Nanobody changes at the interface with a colicin D immunity protein domain

The target is a colicin D immunity protein domain-containing protein: MNKRIKLERYILKEYQAKDSQTFLYQLNYEFYFDKEKFSILLNNCNSLAKEYHEFGKSDNYDEVVKSLLAIFEHTLYLFFVHFVENDMFTISNYGKDLTATDVSDYYLQIRDITEKIIL

The starting nanobody, numbered sequentially along the chain, is: QVQLVESGGGLVQPGGSLRLSCAASGIRLRSVIVGWYRQAPGKQRELVARSFLDLPAIYADSVKGRFTISRDNDKSTVYLQMNSLKPEDTAVYYCNIITSGKRSPRIRRSWGQGTQVTVSS

The two are predicted to dock like this:
Amino acid sequence: MNKRIKLERYILKEYQAKDSQTFLYQLNYEFYFDKEKFSILLNNCNSLAKEYHEFGKSDNYDEVVKSLLAIFEHTLYLFFVHFVENDMFTISNYGKDLTATDVSDYYLQIRDITEKIIL
Amino acid sequence: QVQLVESGGGLVQPGGSLRLSCAASGIRLRSVIVGWYRQAPGKQRELVARSFLDLPAIYADSVKGRFTISRDNDKSTVYLQMNSLKPEDTAVYYCNIITSGKRSPRIRRSWGQGTQVTVSS
């Protein structure tokens, strides 16, 4: 119970992208992909999926899963924009500590989580 | 070349409403950060509202619940709906967009020339 609620609040906070210490704020407004923060986000999403499989949907399930999927779709869309829509939005650390292999691996993890989180 | 032109300012009584518009040319708005800032005489420019894609907009605490940022990407226009206006809202309001490119300088900020909003009896 406490674990699931904390994970849900974490996802909703990330989706708001208002706190400058969140992953999505830094991607959106600082143009920086923090790999450590994103790995934590992915791990927390996996843990939340396990909680839902074990204990079922919470009262907040629909809102939280919609927000989680929006974070994922948004992140993937910004990778697309980085490569395709020159001079609109670019990710400052792509080609430095953020590699093409990282991006490919993140997509596979996103796909795996998406399959697990939808009940 | 990006150009931003604000309109819709004016004199309004307390409790009134105004809708500001910002016409953007030379850029597609879909994947850019859009925002409204304001500057009262003798004060620093402050963020009023900011929007990016379909995510929740960010508002200054002083305007939350009264102001709404929106945009029409097909018309390349950004809006600020201002309701329940107070004398403290009196300022020059500026439209802003932010882009990030691959060439230096990577981060580029474009500003309009501003539109005056005056809330007075």

Every structure and effect described here rests on a computed prediction of the interface, not on measurement.

Given Ser31 to Asn in CDR1, the first mutant is expected to surpass the starting design in binding the target. Asn keeps the serine's hydrogen bonds to target Tyr77 and Glu85 and its contact with Val81, and also rests against Tyr77 and Met88. That extra reach may outweigh the loss of a salt bridge between binder Arg103 and target Asp87. This mutant becomes the incumbent, the best design so far and the base for further changes.

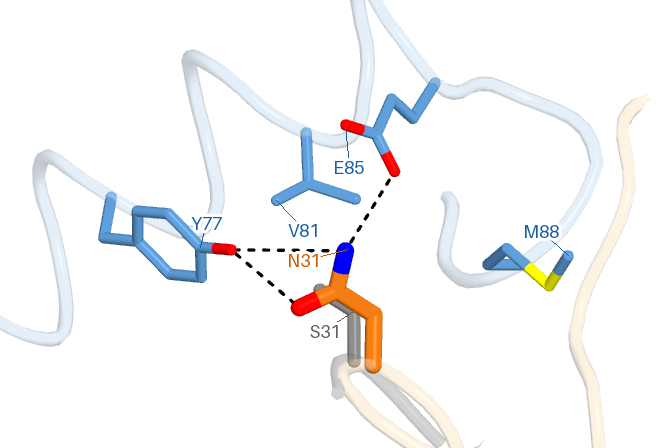
Ser31 to Asn, with the old side chain in gray, the new one in orange, and target Tyr77, Val81, Glu85 and Met88 in blue. These views use one predicted model apiece and draw its polar contacts as dashes; the text goes by what most predictions agree on, which may be fewer bonds.

Pro56 to Gln and Lys102 to Asn in the binder: likely a poorer binder than the incumbent, by prediction. Gln56 trades the proline's contact with target Tyr15 and Gln16 for a hydrogen bond to Lys18, and binder Leu55 also leaves Tyr15. Asn102 gains a hydrogen bond to target Asn86 but gives up the lysine's contacts with His82 and Thr90. The new polar bonds apparently do not repay the lost packing, and both changes are dropped.

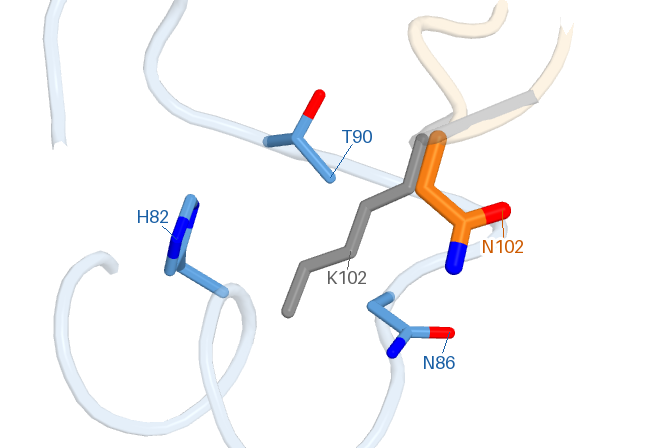
Lys102 to Asn, with target His82, Asn86 and Thr90.

The computed verdict on Ile98 to Pro with Gly101 to Leu, both in CDR3, is greatly reduced binding. In the incumbent, Ile98 lies against target Phe31 and the Gly101 backbone hydrogen-bonds to target Thr90. The mutant cannot be placed reliably, so its contacts are unknown. Adding proline and removing glycine both restrict the backbone, and either might distort the loop. The incumbent stays.

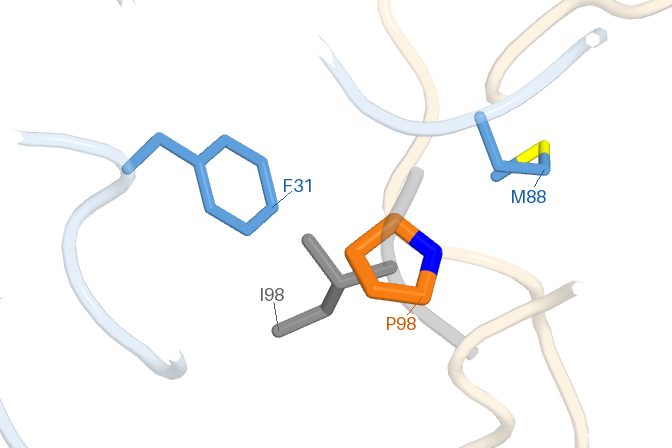
Ile98 to Pro, with target Phe31 and Met88.

With Ile33 to Thr and Phe52 to Ile, the binder is predicted to hold the target far less avidly. Ile33 normally touches target Tyr29 and Phe31, while Phe52 in CDR2 sits among target Asn28, Tyr29, His74, Leu78 and Phe89. No trustworthy complex emerges for the mutant. Taking the ring out of that largely aromatic site is a plausible cause, though the more polar Thr33 could contribute. Neither change is kept.

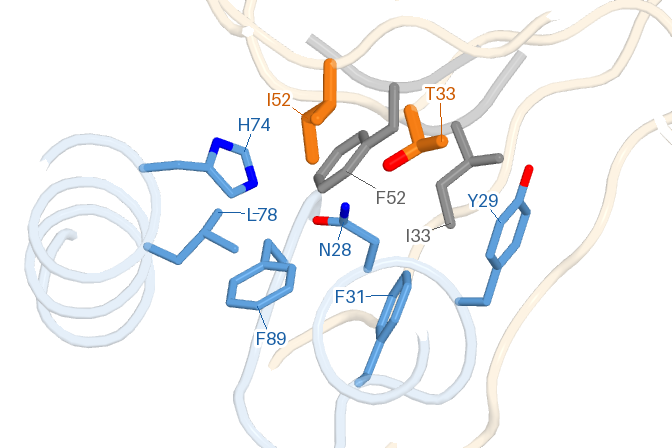
Phe52 to Ile and Ile33 to Thr, with target Asn28, Tyr29, Phe31, His74, Leu78 and Phe89.

The modelled complex between the target and the Pro105 to Arg mutant is less tight than the incumbent's. This CDR3 proline has no lasting contact with the target, whereas Arg reaches the backbone of target Tyr94, and binder Lys102 gains a hydrogen bond to the backbone of target Phe83. However, binder Gly101 and Arg106 lose their hydrogen bonds to target Thr90. The proline, which is retained, may help by positioning its neighbors.

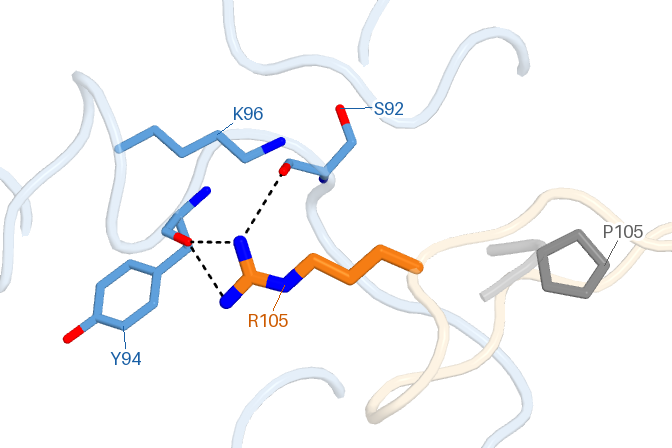
Pro105 to Arg, with the old binder laid onto the new pose beside target Ser92, Tyr94 and Lys96.

Given Ile33 to Val and Arg103 to Glu, the mutant is expected to bind better than the incumbent. The smaller Val still covers target Tyr29 and Phe31, and neither Arg nor Glu at CDR3 position 103 engages the target consistently. Binder Asn31 switches a hydrogen bond from target Glu85 to Asp87, and binder Lys102 stops packing against target Asn86. These shifts do not clearly explain the gain. Both changes go into the new incumbent.

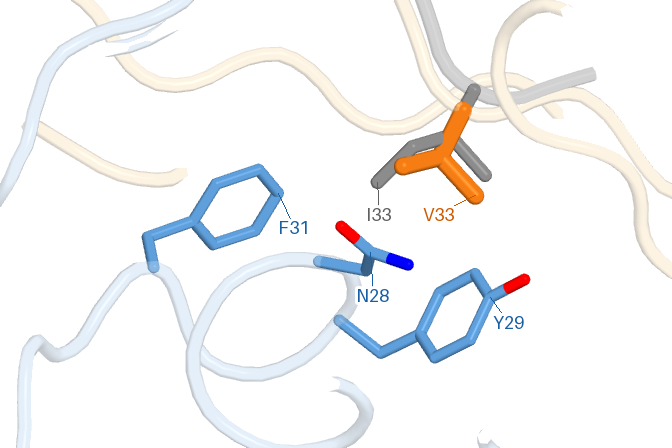
Ile33 to Val, with target Asn28, Tyr29 and Phe31.

Ile98 to Arg and Gly101 to Pro in the binder: predicted to be about on par with the incumbent. Arg98 preserves contact with target Phe31 and adds a hydrogen bond to the Tyr29 backbone. Pro101 exchanges the glycine's bond to target Thr90 for contact with Met88. Meanwhile binder Val32, Val33 and Ile58 lose touch with target Met88, Phe31 and Tyr25, respectively. Gains and losses seem to cancel, and the incumbent stands.

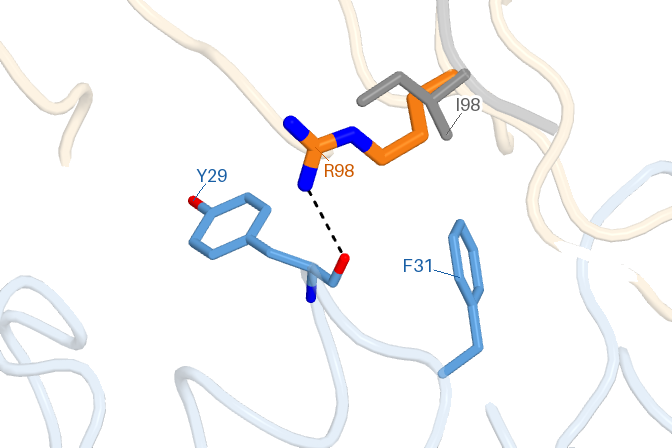
Ile98 to Arg, with target Tyr29 and Phe31.

For Val32 to Tyr with Gly101 to His, the predicted verdict is much weaker binding. Val32 in CDR1 leans on target Met88, and Gly101 bonds to nearby target Thr90. Two bulky rings may crowd this target loop, but the mutant's placement is too uncertain to show it. Both are discarded.

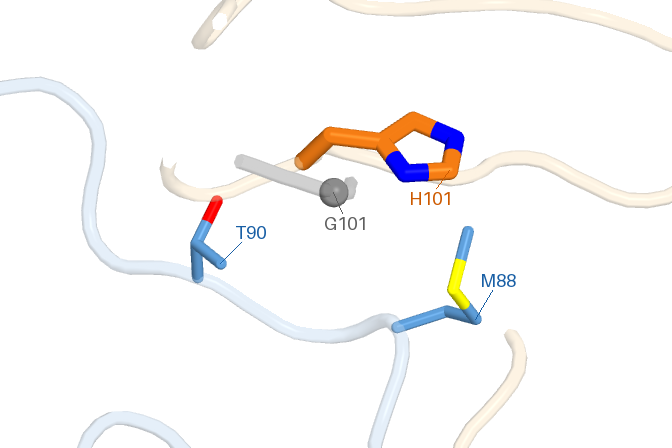
Gly101 to His, with target Met88 and Thr90.

With Leu53 to Ile and Gly101 to Asp, the prediction is that the binder may well bind less avidly. Ile53 in CDR2 meets target His74 and Tyr77 as Leu does. Asp101 loses the backbone bond to target Thr90 and lies against Met88, which binder Val32 no longer touches. A carboxylate beside that nonpolar side chain, near target Asp87, looks unfavorable, although its effect is not isolated. The incumbent remains.

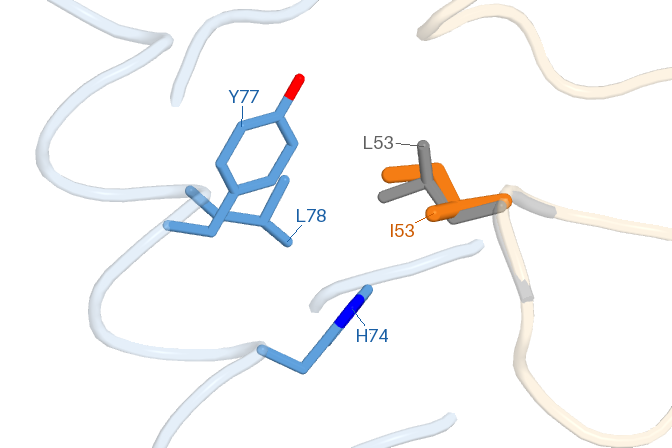
Leu53 to Ile, with target His74, Tyr77 and Leu78.

The mutant carrying Leu55 to Met and Ile98 to Arg is computed to form a tighter complex than the incumbent. Met55 in CDR2 occupies the leucine's site against target Tyr15, Leu24 and His74, where a flexible, unbranched chain may fit better. Arg98 again touches target Phe31 and bonds to the Tyr29 backbone. Binder Arg50 gains a hydrogen bond to target Tyr25, while some bonding from binder Ser100 and Gly101 to target Thr90 disappears. This becomes the incumbent.

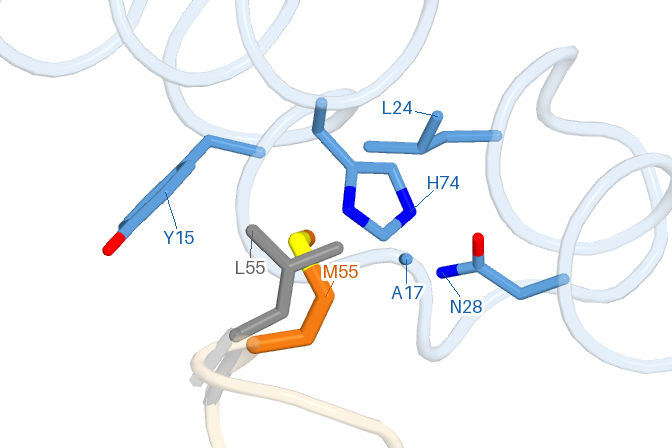
Leu55 to Met, with target Tyr15, Ala17, Leu24, Asn28 and His74.

Given Arg98 back to Ile alone, the mutant is expected to roughly equal the incumbent in binding. The bond to the target Tyr29 backbone goes, contact with Phe31 stays, and binder Ser100, Gly101 and Arg106 gain hydrogen bonds to target Thr90. Since undoing Arg98 costs so little, Met55 probably accounts for the previous gain. The incumbent keeps Arg98.

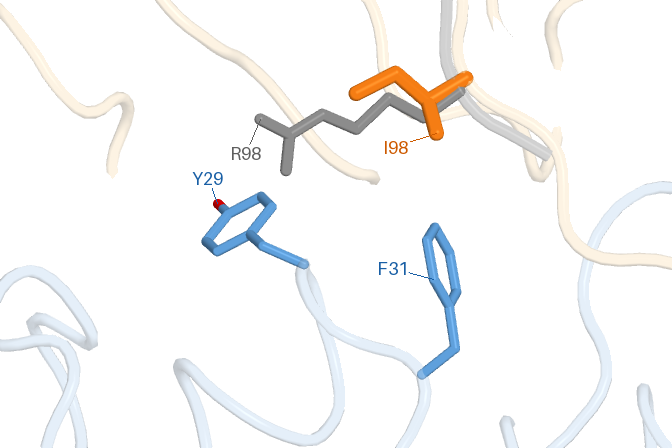
Arg98 to Ile, with target Tyr29 and Phe31.

Leu53 to Asn and Pro56 to Ala in the binder: a predicted step down from the incumbent. Leu53 sits against target His74 and Tyr77, but Asn only grazes Tyr77. Pro56 rests on target Tyr15 and Gln16, whereas Ala merely brushes Gln16, Lys18 and Tyr29. A salt bridge from binder Asp61 to target Lys18 also goes. CDR2 seems to need its nonpolar bulk here, and neither change is adopted.

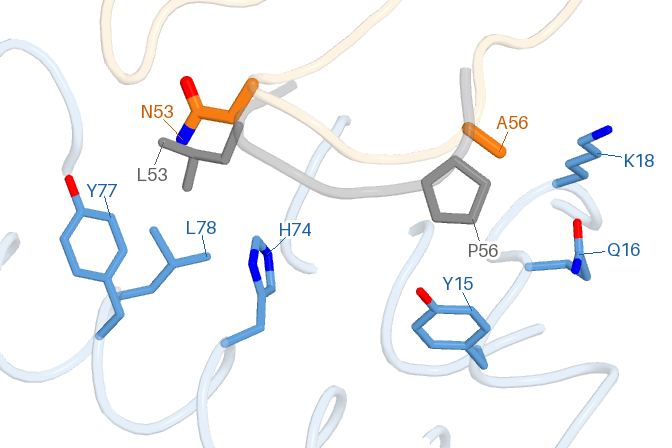
Pro56 to Ala and Leu53 to Asn, with target Tyr15, Gln16, Lys18, His74, Tyr77 and Leu78.

The modelled verdict on Asn31 to Ala with Arg50 to Lys is improved binding. Ala31 leaves target Tyr77 and Val81 and settles against Phe89. Lys50 in CDR2 keeps the arginine's hydrogen bond to target Tyr25 and contact with Tyr29, and now packs along Tyr25 too. Binder Arg30 forms a salt bridge with target Glu85, and binder Lys102 pairs backbones with target Asn86. The benefit may come from the loops reseating, and both changes enter the incumbent.

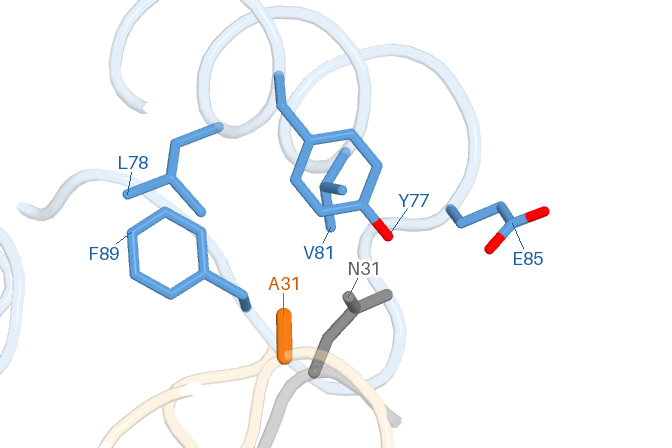
Asn31 to Ala, with target Tyr77, Leu78, Val81, Glu85 and Phe89.

With Lys50 back to Arg and Ser100 to Thr, the binder is expected to bind far less avidly. Arg50 touches target Tyr29 but loses Tyr25. Thr100 in CDR3 retains contact with target Phe31 and backbone pairing with Met88, but none of the serine's bonds to Thr90. The salt bridge from binder Arg30 to target Glu85 breaks as well. Threonine's branch next to the backbone may disturb the pairing, though Arg50 could share the blame. The incumbent is unchanged.

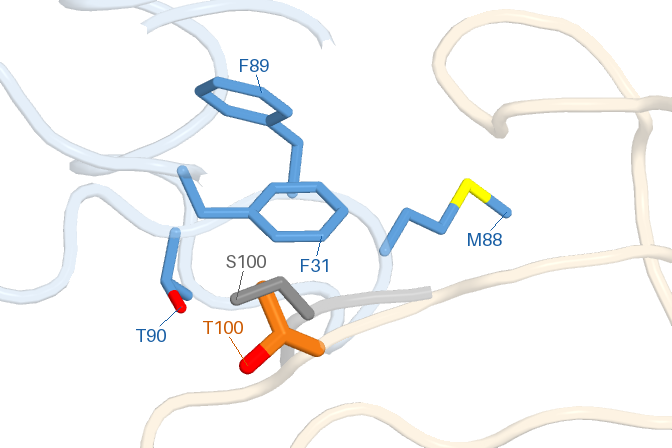
Ser100 to Thr, with target Phe31, Met88, Phe89 and Thr90.

The complex with the Ser100 to Arg and Gly101 to Ser mutant is predicted to be about as tight as the incumbent's. Arg100 keeps the contact with target Phe31, pairs backbones with Met88, Phe89 and Thr90, and reaches Ser92. Ser101 contacts target Asp87, where Gly only skims the loop. Binder Ala31 and Val33 lose target Phe89 and Phe31, respectively, perhaps offsetting those gains. Size alone seems no obstacle at position 100, but the pair is not carried forward.

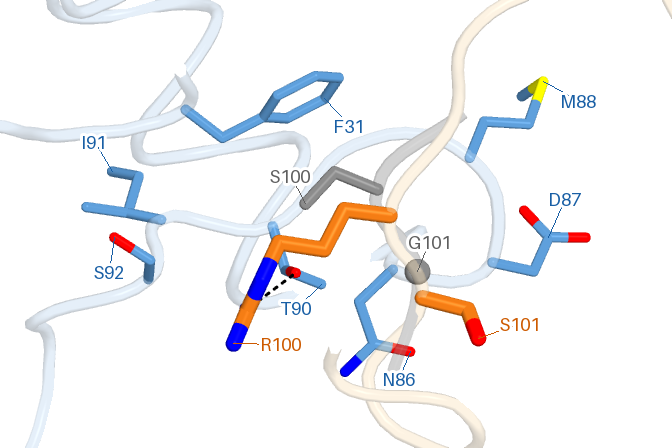
Ser100 to Arg and Gly101 to Ser, with target Phe31, Asp87, Met88, Thr90 and Ser92.

Given Arg98 to Phe and Gly101 to Gln, the mutant is expected to fall short of the incumbent in binding. Phe98 meets target Phe31, but its ring cannot replace the hydrogen bond to the Tyr29 backbone. Gln101, like Gly, makes only glancing contact with the target loop. Because Ile98 also lacks that bond at little cost, the contacts do not settle the cause. Both changes are dropped.

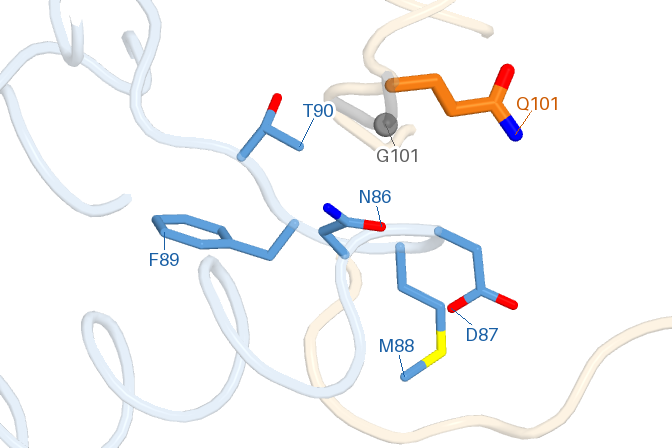
Gly101 to Gln, with target Asn86, Asp87, Met88, Phe89 and Thr90.

The best design overall combines Ser31 to Ala, Ile33 to Val, Arg50 to Lys, Leu55 to Met, Ile98 to Arg and Arg103 to Glu. It is predicted to bind far better than the starting nanobody, with a confidently modelled interface. Its sequence is: QVQLVESGGGLVQPGGSLRLSCAASGIRLRAVVVGWYRQAPGKQRELVAKSFLDMPAIYADSVKGRFTISRDNDKSTVYLQMNSLKPEDTAVYYCNIRTSGKESPRIRRSWGQGTQVTVSS

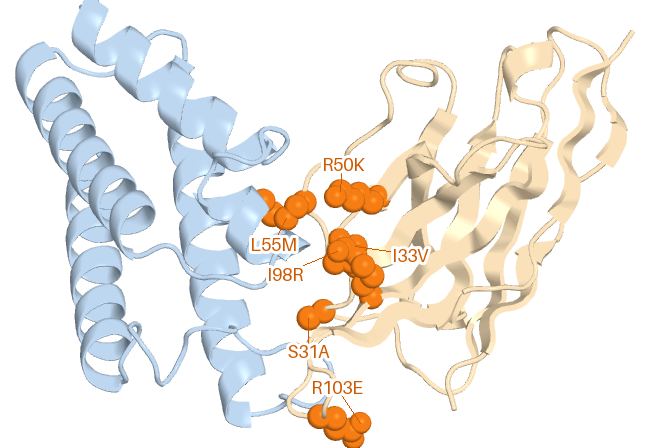
The final complex, with the target in pale blue, the binder in pale orange and the side chains that differ from the start as orange spheres.

Against this target's helices, the predictions favor a largely nonpolar CDR2. Binder Phe52 supplies a ring among target Tyr29, His74, Leu78 and Phe89, Leu53 covers target His74 and Tyr77, and Pro56 covers target Tyr15 and Gln16. Flexible Met at binder position 55 is the best-supported single change in the final design. Around this core, the favored binder has small Ala31, compact Val32 and Val33, Lys50 against target Tyr25 and Tyr29, and Arg30 opposite target Glu85.

In CDR3, the predictions favor backbone pairing between binder position 100 and the target loop from Met88 to Thr90. Ser provides it, as does Arg alongside Ser101. Binder position 98 takes Ile or Arg about equally, Pro105 is worth keeping despite its lack of steady contact, and no mutant replacing Gly101 comes out ahead.

The predictions disfavor mutants that strip nonpolar bulk from CDR2, put Pro at binder position 98 or Thr at 100, or bring bulky or acidic side chains to 101 or a large ring to 32. Those warnings all come from paired changes, so the blame on any one residue is an inference.